Fitting an antibody to an acidic helical surface

A surface that mixes carboxylates with nonpolar side chains poses a chemical problem: covering it removes water from both, and the charged groups need new partners in return. The helical site considered here, on a DUF465 domain-containing protein from Alphaproteobacteria, presented glutamates alongside leucine, methionine and valine. The binder was an antibody Fv. All structures and binding outcomes were predicted from computed models of the interface, and none was measured.

Target sequence: MDPQMIKRHLAQAEQHVAEGEKHLIRQRELIAKLERDGHDTKEATAFLEQLEEMQGMHVADRDRLKNELRNADRT

Starting design: VH: QVQLVQSGAEVKKPGASVKVSCKAFGYTFTSYFIHWVRQAPGQGLEWVGWINPFYDRTNYAQKFQGRVTMTRDTSISTAYMELSRLRSDDTAVYYCARKNARIRAFAIWGQGTMVTVSS VL: DIQMTQSPSSVSASVGDRVTIACRASESISSYLNWYQQRPGKAPQLLIYAASNLASGVPSRFSGSGSGTDFTLTINSLQPEDFATYYCQQSHSSPYTFGGGTKLEIK

The two are predicted to dock like this:
Amino acid sequence: MDPQMIKRHLAQAEQHVAEGEKHLIRQRELIAKLERDGHDTKEATAFLEQLEEMQGMHVADRDRLKNELRNADRT
Amino acid sequence: QVQLVQSGAEVKKPGASVKVSCKAFGYTFTSYFIHWVRQAPGQGLEWVGWINPFYDRTNYAQKFQGRVTMTRDTSISTAYMELSRLRSDDTAVYYCARKNARIRAFAIWGQGTMVTVSS
Amino acid sequence: DIQMTQSPSSVSASVGDRVTIACRASESISSYLNWYQQRPGKAPQLLIYAASNLASGVPSRFSGSGSGTDFTLTINSLQPEDFATYYCQQSHSSPYTFGGGTKLEIK
């Protein structure tokens, strides 16, 4: 893959990681508020699981692209 | 080259505890949940729980609440499942599996660890 | 908890046969249904995810269909290596429950 294309994809992946962290912070704050107010948290906790799994994929994509760029620079 | 390698078979007495390990190879350990699934001899598959190694968060099936603890050591890319107060119906093969959240499925499984509980 | 009911519990069939295995969820799971194959003494292997998508390396004689609560695994032109136990599993929400299994025996 062209090194410039790898760099563009890496920037997108880094943005996804940053956005995912913001979503996690907001979802954790929502769950804390629901618990404090005595409300059911099942749906919010299920969504937090999905957000955490998505974040894991974003981090894996970023790390893969970092390795691809490093390999492209070595050749 | 992605694989999960589990610890060896265990024989325990009722009332004891067992800790099974699951070492990850070929991928970023913290980016995927590790699930634990067991299978009693001649029986079907039973989900035990998951650990998110990145945030050190767990979720256990209600049946195992209070008896199971899932942990991890990120420095050696290893997940653990500990089951306490063992009884004969805990005799099973215990599998770890990696979930891929994009497909919502267990595509990578450990080889299984036989845990036998007998007097 | 979402209960998964699988039928039949066992089936005996000949090489070349078409075999169909059913799986029913106690409540809607959309299309979040997986199928696994388990050969004796081995870990389960993913066959189908999201009801109908073949996992990498799975022969095209395997297919899956369904949505909501009713799902089907079909094996067209059964081969000797297909002798195994098959499990459905919902991936909609924790706890991620499995069907009871279908043991496929070759006549």

Residues are numbered sequentially along each chain, without an antibody numbering scheme. Binder residues are marked VH or VL, and unmarked residues belong to the target. Each variant was compared with its parent, the best design up to that point.

The first substitution was VH R102H, in CDR-H3, where the arginine lay against M57 and formed a salt bridge with D61. The change was predicted to hurt binding badly, and the starting design remained the parent. The variant could not be placed reliably on the target. Histidine, shorter and mostly uncharged, may have lacked both arginine's reach and its general attraction to an acidic surface.

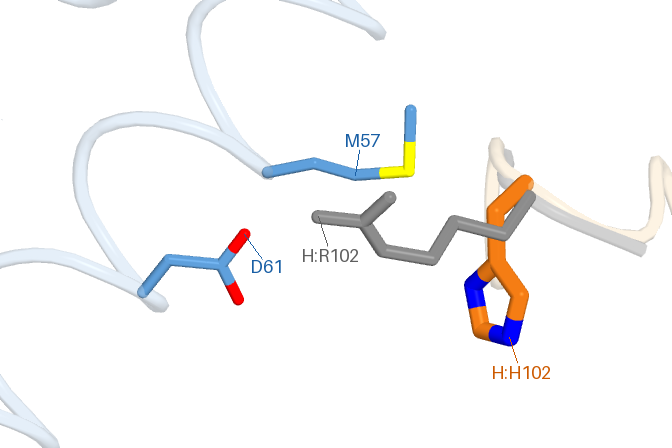
VH R102H laid onto the parent's pose near M57 and D61, with the old side chain gray, the new one orange and target residues blue. Here and below, any dashes link polar atoms that lie close in one sampled model; the text follows the consensus of the predictions, so the two can differ.

VH W50R replaced a CDR-H2 tryptophan that rested on E49 and donated a hydrogen bond to it. All told, the variant was expected to bind more weakly, and it was set aside. Its position on the target was uncertain. Although arginine can pair with glutamate, a flexible cation was probably a poor replacement for the rigid indole.

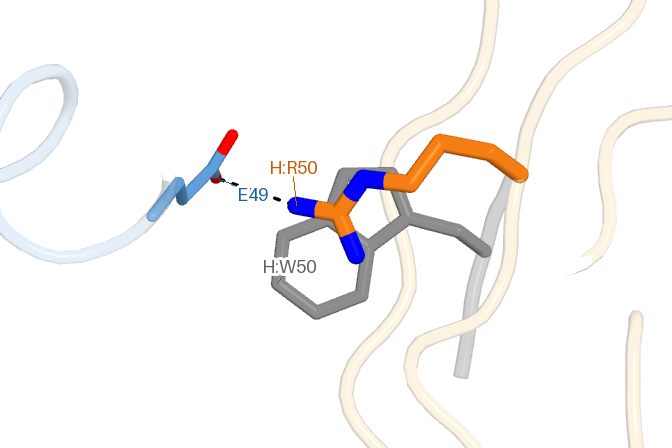
VH W50R beside target E49.

VH Y55R/A101L altered two loops. The CDR-H2 tyrosine had touched L24, R28 and E52, and the CDR-H3 alanine had touched E53 and M57. With both substitutions applied, the modelled association weakened greatly, so neither was kept. No dependable arrangement emerged. Repulsion from R28 and crowding by the leucine were both plausible, but the pair did not separate them.

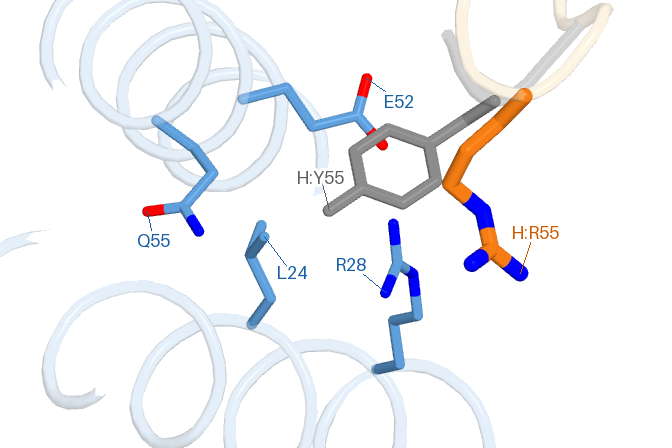
VH Y55R superimposed on the parent's pose, with target L24, R28, E52 and Q55.

VH F33N/R102Y exchanged the CDR-H1 phenylalanine that spanned E49, E52 and E53, along with the arginine next to M57 and D61. The prediction was a probable loss in affinity, and the parent stayed. The new contacts could not be established. Losing the broad ring, the positive charge or both may have been responsible.

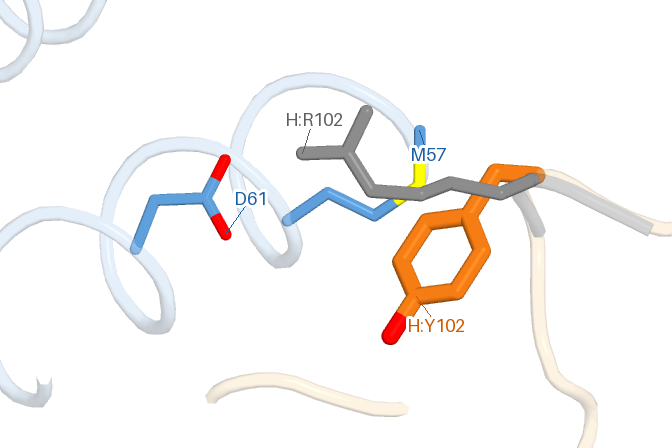
VH R102Y laid onto the parent's pose near target M57 and D61.

VH F33R/R102S replaced the same two residues, the ring over the glutamates and the arginine at M57 and D61. This change hurt predicted binding severely and was dropped. The model gave no trustworthy placement. Net charge was preserved, which suggested that the shape and location of the side chains mattered beyond their total charge.

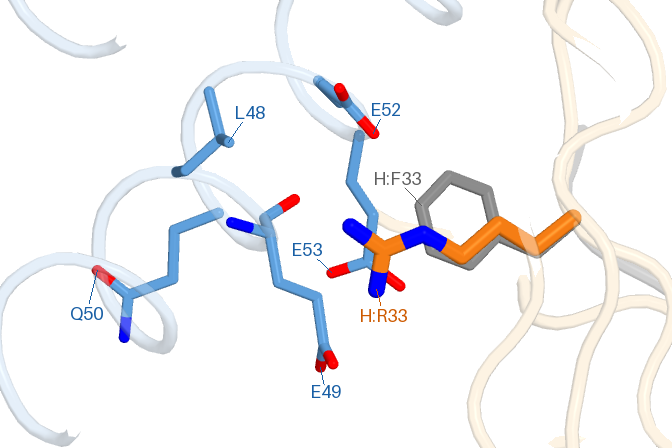
VH F33R overlaid on the parent's pose, with target L48, E49, Q50, E52 and E53.

VH A101Y put a phenol ring where a methyl group had met E53 and M57. Overall, the variant was computed to bind far more weakly, and alanine was retained. The complex had no well-defined geometry. There was probably too little room against the helix, an inference also consistent with the earlier variant carrying leucine here.

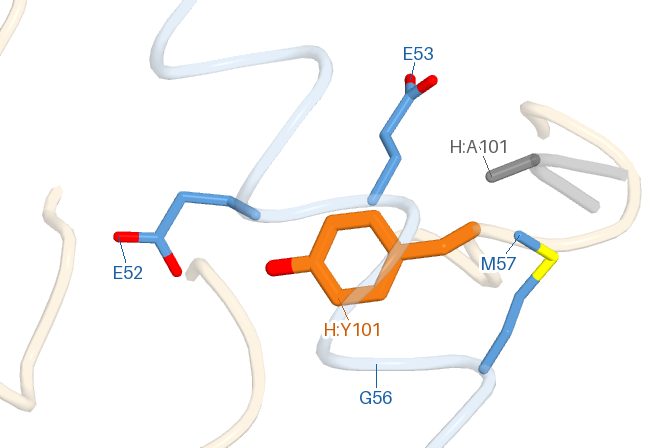
VH A101Y among target E52, E53, G56 and M57.

VH F54L changed a CDR-H2 residue that had no consistent contact with the target. With leucine in place, the predicted association strengthened, and this variant became the parent. The leucine lay against Q55, perhaps because its branched shape fitted where the flat ring had not. VH Y55 also gained Q55 while leaving R28, and VH K99 gained a salt bridge to E49 while losing nonpolar contact with E53. The bridge from VH R102 to D61 disappeared, so it was apparently dispensable.

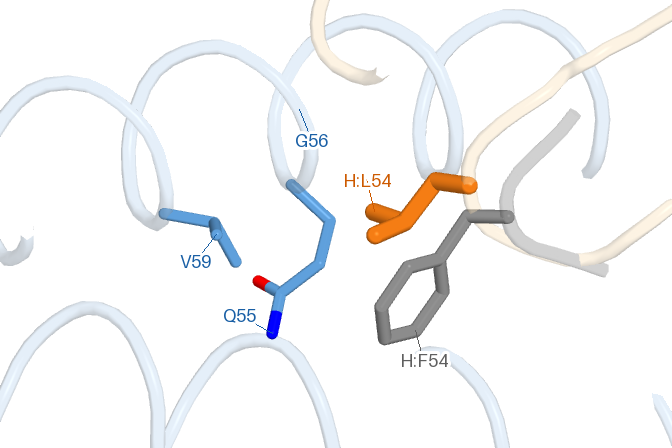
VH F54L with target Q55, G56 and V59.

On the new parent, VH N52R replaced a CDR-H2 asparagine that was hydrogen-bonded to E52. The calculation pointed to a large loss in affinity, so asparagine stayed. No reliable binding geometry was found. The short amide already reached the carboxylate, and arginine was probably too long for that space despite its complementary charge.

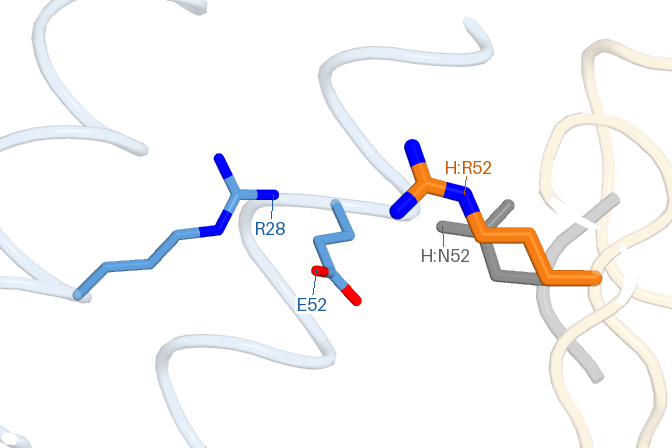
VH N52R near target R28 and E52.

VH F33K changed only the phenylalanine lying across E49, E52 and E53. The substitution was predicted to hurt binding greatly and was discarded. Its contacts remained unresolved. Together with the asparagine and arginine variants at this position, it suggested a need for a broad nonpolar face. Glutamate has methylene groups as well as a charge, and a ring can cover them.

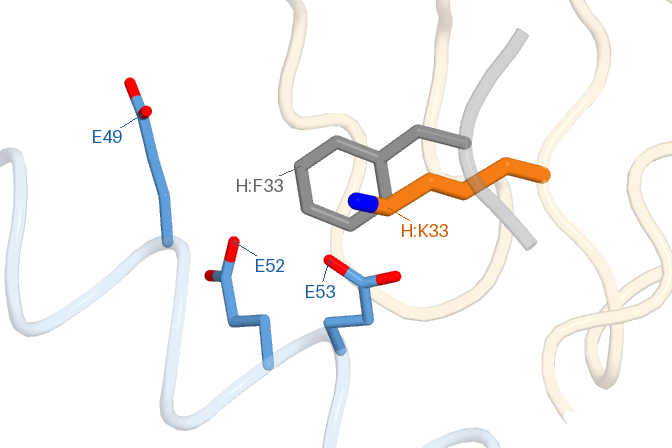
VH F33K against target E49, E52 and E53.

VH R57K/VL Y96E involved both chains. The CDR-H2 arginine had lain against E52 and formed a salt bridge with it, close to the like charge of R28. The CDR-L3 tyrosine had touched E49 and hydrogen-bonded to it. Taken together, the substitutions gave far weaker modelled binding, and the parent was unchanged. The variant had no convincing placement. A new carboxylate facing E49 was the likelier cause, although the lysine could not be cleared.

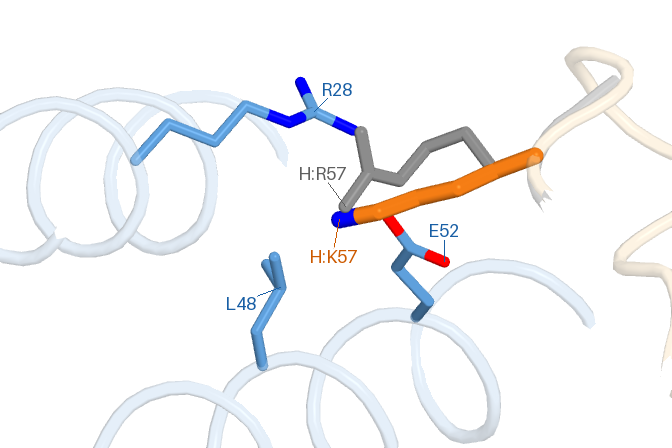
VH R57K laid onto the parent's pose, with target R28, L48 and E52.

VH S31W replaced a CDR-H1 serine that sat against G56 and hydrogen-bonded to its backbone. When tryptophan was introduced, the computed association weakened sharply, and serine was kept. The model did not settle on a bound structure. Glycine lets a partner approach a helix closely, and the bulky indole probably prevented that approach.

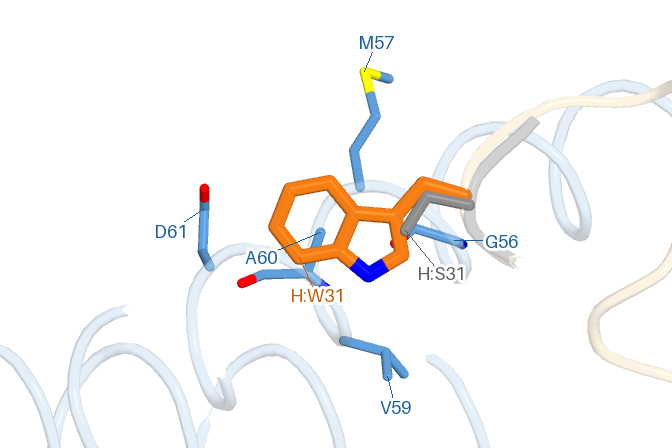
VH S31W superimposed on the parent's pose near target G56, M57, V59, A60 and D61.

VH Y55H altered a tyrosine that, in this parent, touched L24, E52 and Q55 and hydrogen-bonded to E21. The predicted result was a steep loss in affinity, and the substitution was rejected. New contacts could not be assigned. The smaller, more polar ring may have been unable to cover the same surface or reach E21.

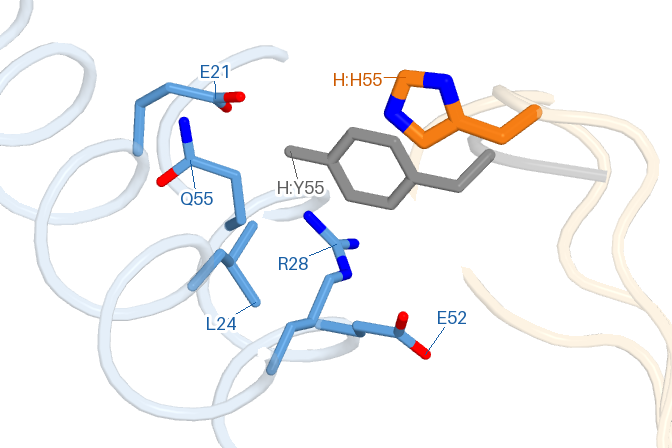
VH Y55H with target E21, L24, R28, E52 and Q55.

VH K99S removed the CDR-H3 lysine that formed salt bridges with E49 and E53. The change hurt modelled binding badly, so lysine remained. The variant's orientation was uncertain. A short, neutral serine presumably left the neighboring carboxylates without a countercharge as the binder covered them.

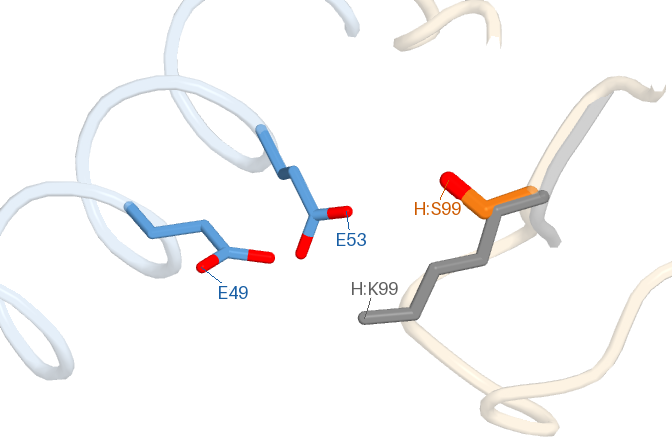
VH K99S overlaid on the parent's pose beside target E49 and E53.

VL Y96N replaced the tyrosine that bordered E49 and shared a hydrogen bond with it. On balance, the variant was expected to bind more weakly, and it was not carried forward. Asparagine made no lasting contact with the target, although VH K99 regained its nonpolar contact with E53. The amide was probably too short to reach E49. The penalty was milder than for the pair containing VL Y96E, consistent with a lost contact but no added repulsion.

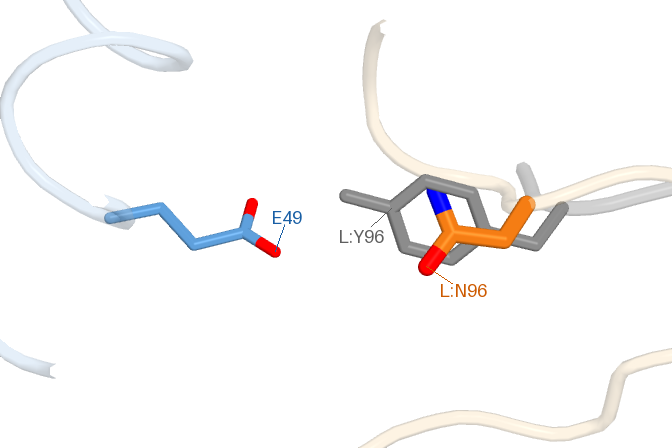
VL Y96N near target E49.

VH Y32L changed a CDR-H1 tyrosine that made no persistent contact with the target. With this substitution, the predicted association strengthened greatly, and the variant became the parent, carrying VH F54L with it. The leucine only grazed M57, and VH S31 lost its hydrogen bond to the G56 backbone. These contacts did not explain so large a gain, though the smaller side chain may have let the loop sit more comfortably.

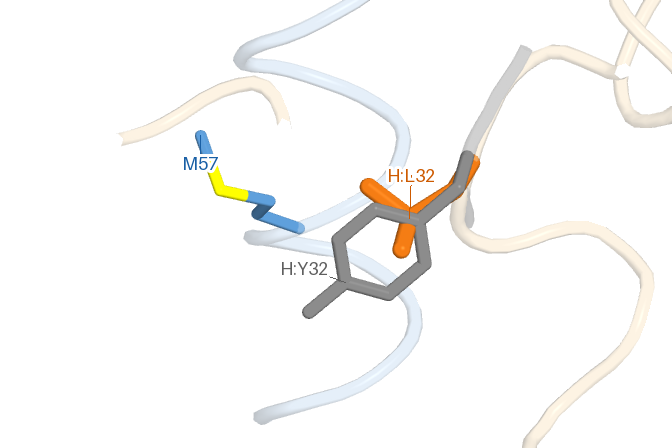
VH Y32L beside target M57.

VH R57H/VL S93M replaced the arginine paired with E52 near R28, together with a CDR-L3 serine that had no regular target partner. The prediction was a probable gain in affinity, and both substitutions were kept. Histidine lay against E52 and hydrogen-bonded to it, while methionine reached K42 and A46. Relief of repulsion from R28 and added nonpolar contact could each have contributed, but neither substitution was tested alone.

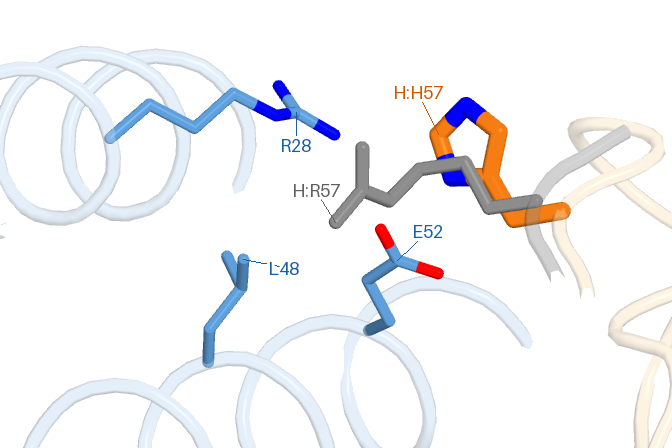
VH R57H with target R28, L48 and E52.

The best design overall thus carried VH Y32L/F54L/R57H and VL S93M. Its interface was modelled with confidence, and its predicted binding was far better than that of the starting design.

Final design: VH: QVQLVQSGAEVKKPGASVKVSCKAFGYTFTSLFIHWVRQAPGQGLEWVGWINPLYDHTNYAQKFQGRVTMTRDTSISTAYMELSRLRSDDTAVYYCARKNARIRAFAIWGQGTMVTVSS VL: DIQMTQSPSSVSASVGDRVTIACRASESISSYLNWYQQRPGKAPQLLIYAASNLASGVPSRFSGSGSGTDFTLTINSLQPEDFATYYCQQSHMSPYTFGGGTKLEIK

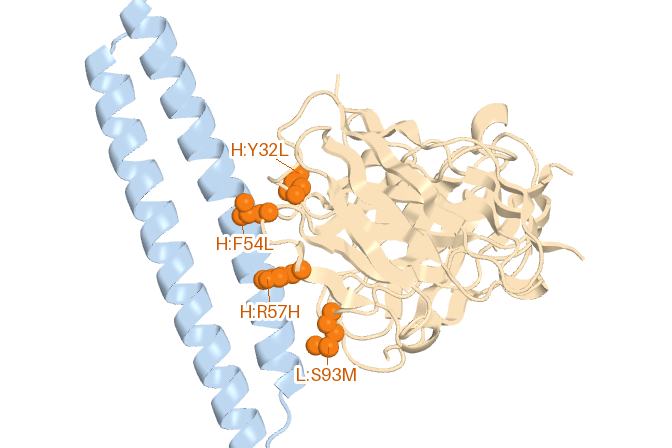
The whole final complex, with the target pale blue, the binder pale orange and side chains that differ from the start as orange spheres.

For this target, the predictions favored a closely fitted set of partners around E49, E52 and E53. VH F33 supplied an aromatic face across the cluster, and VH K99 a positive charge between E49 and E53. Hydrogen bonds to E49 came from VH W50, VL S94 and VL Y96, and those to E52 from the compact VH N52 and VH H57.

Around that center, the predictions favored moderately sized nonpolar side chains. In the final model VH L32 met M57, VH L54 met Q55 and V59, and VL M93, supported only as part of a pair, met K42 and A46. Tyrosine was preferred at VH 55, over L24, E52 and Q55, and arginine at VH 102, along M57. Small residues suited VH 31 and VH 101.

The predictions argued against adding bulk at those small positions, shortening the side chains that reached the glutamates and, less certainly, placing an acid opposite E49. They also argued against trading a well-fitted ring or amide for lysine or arginine merely because the surface was acidic.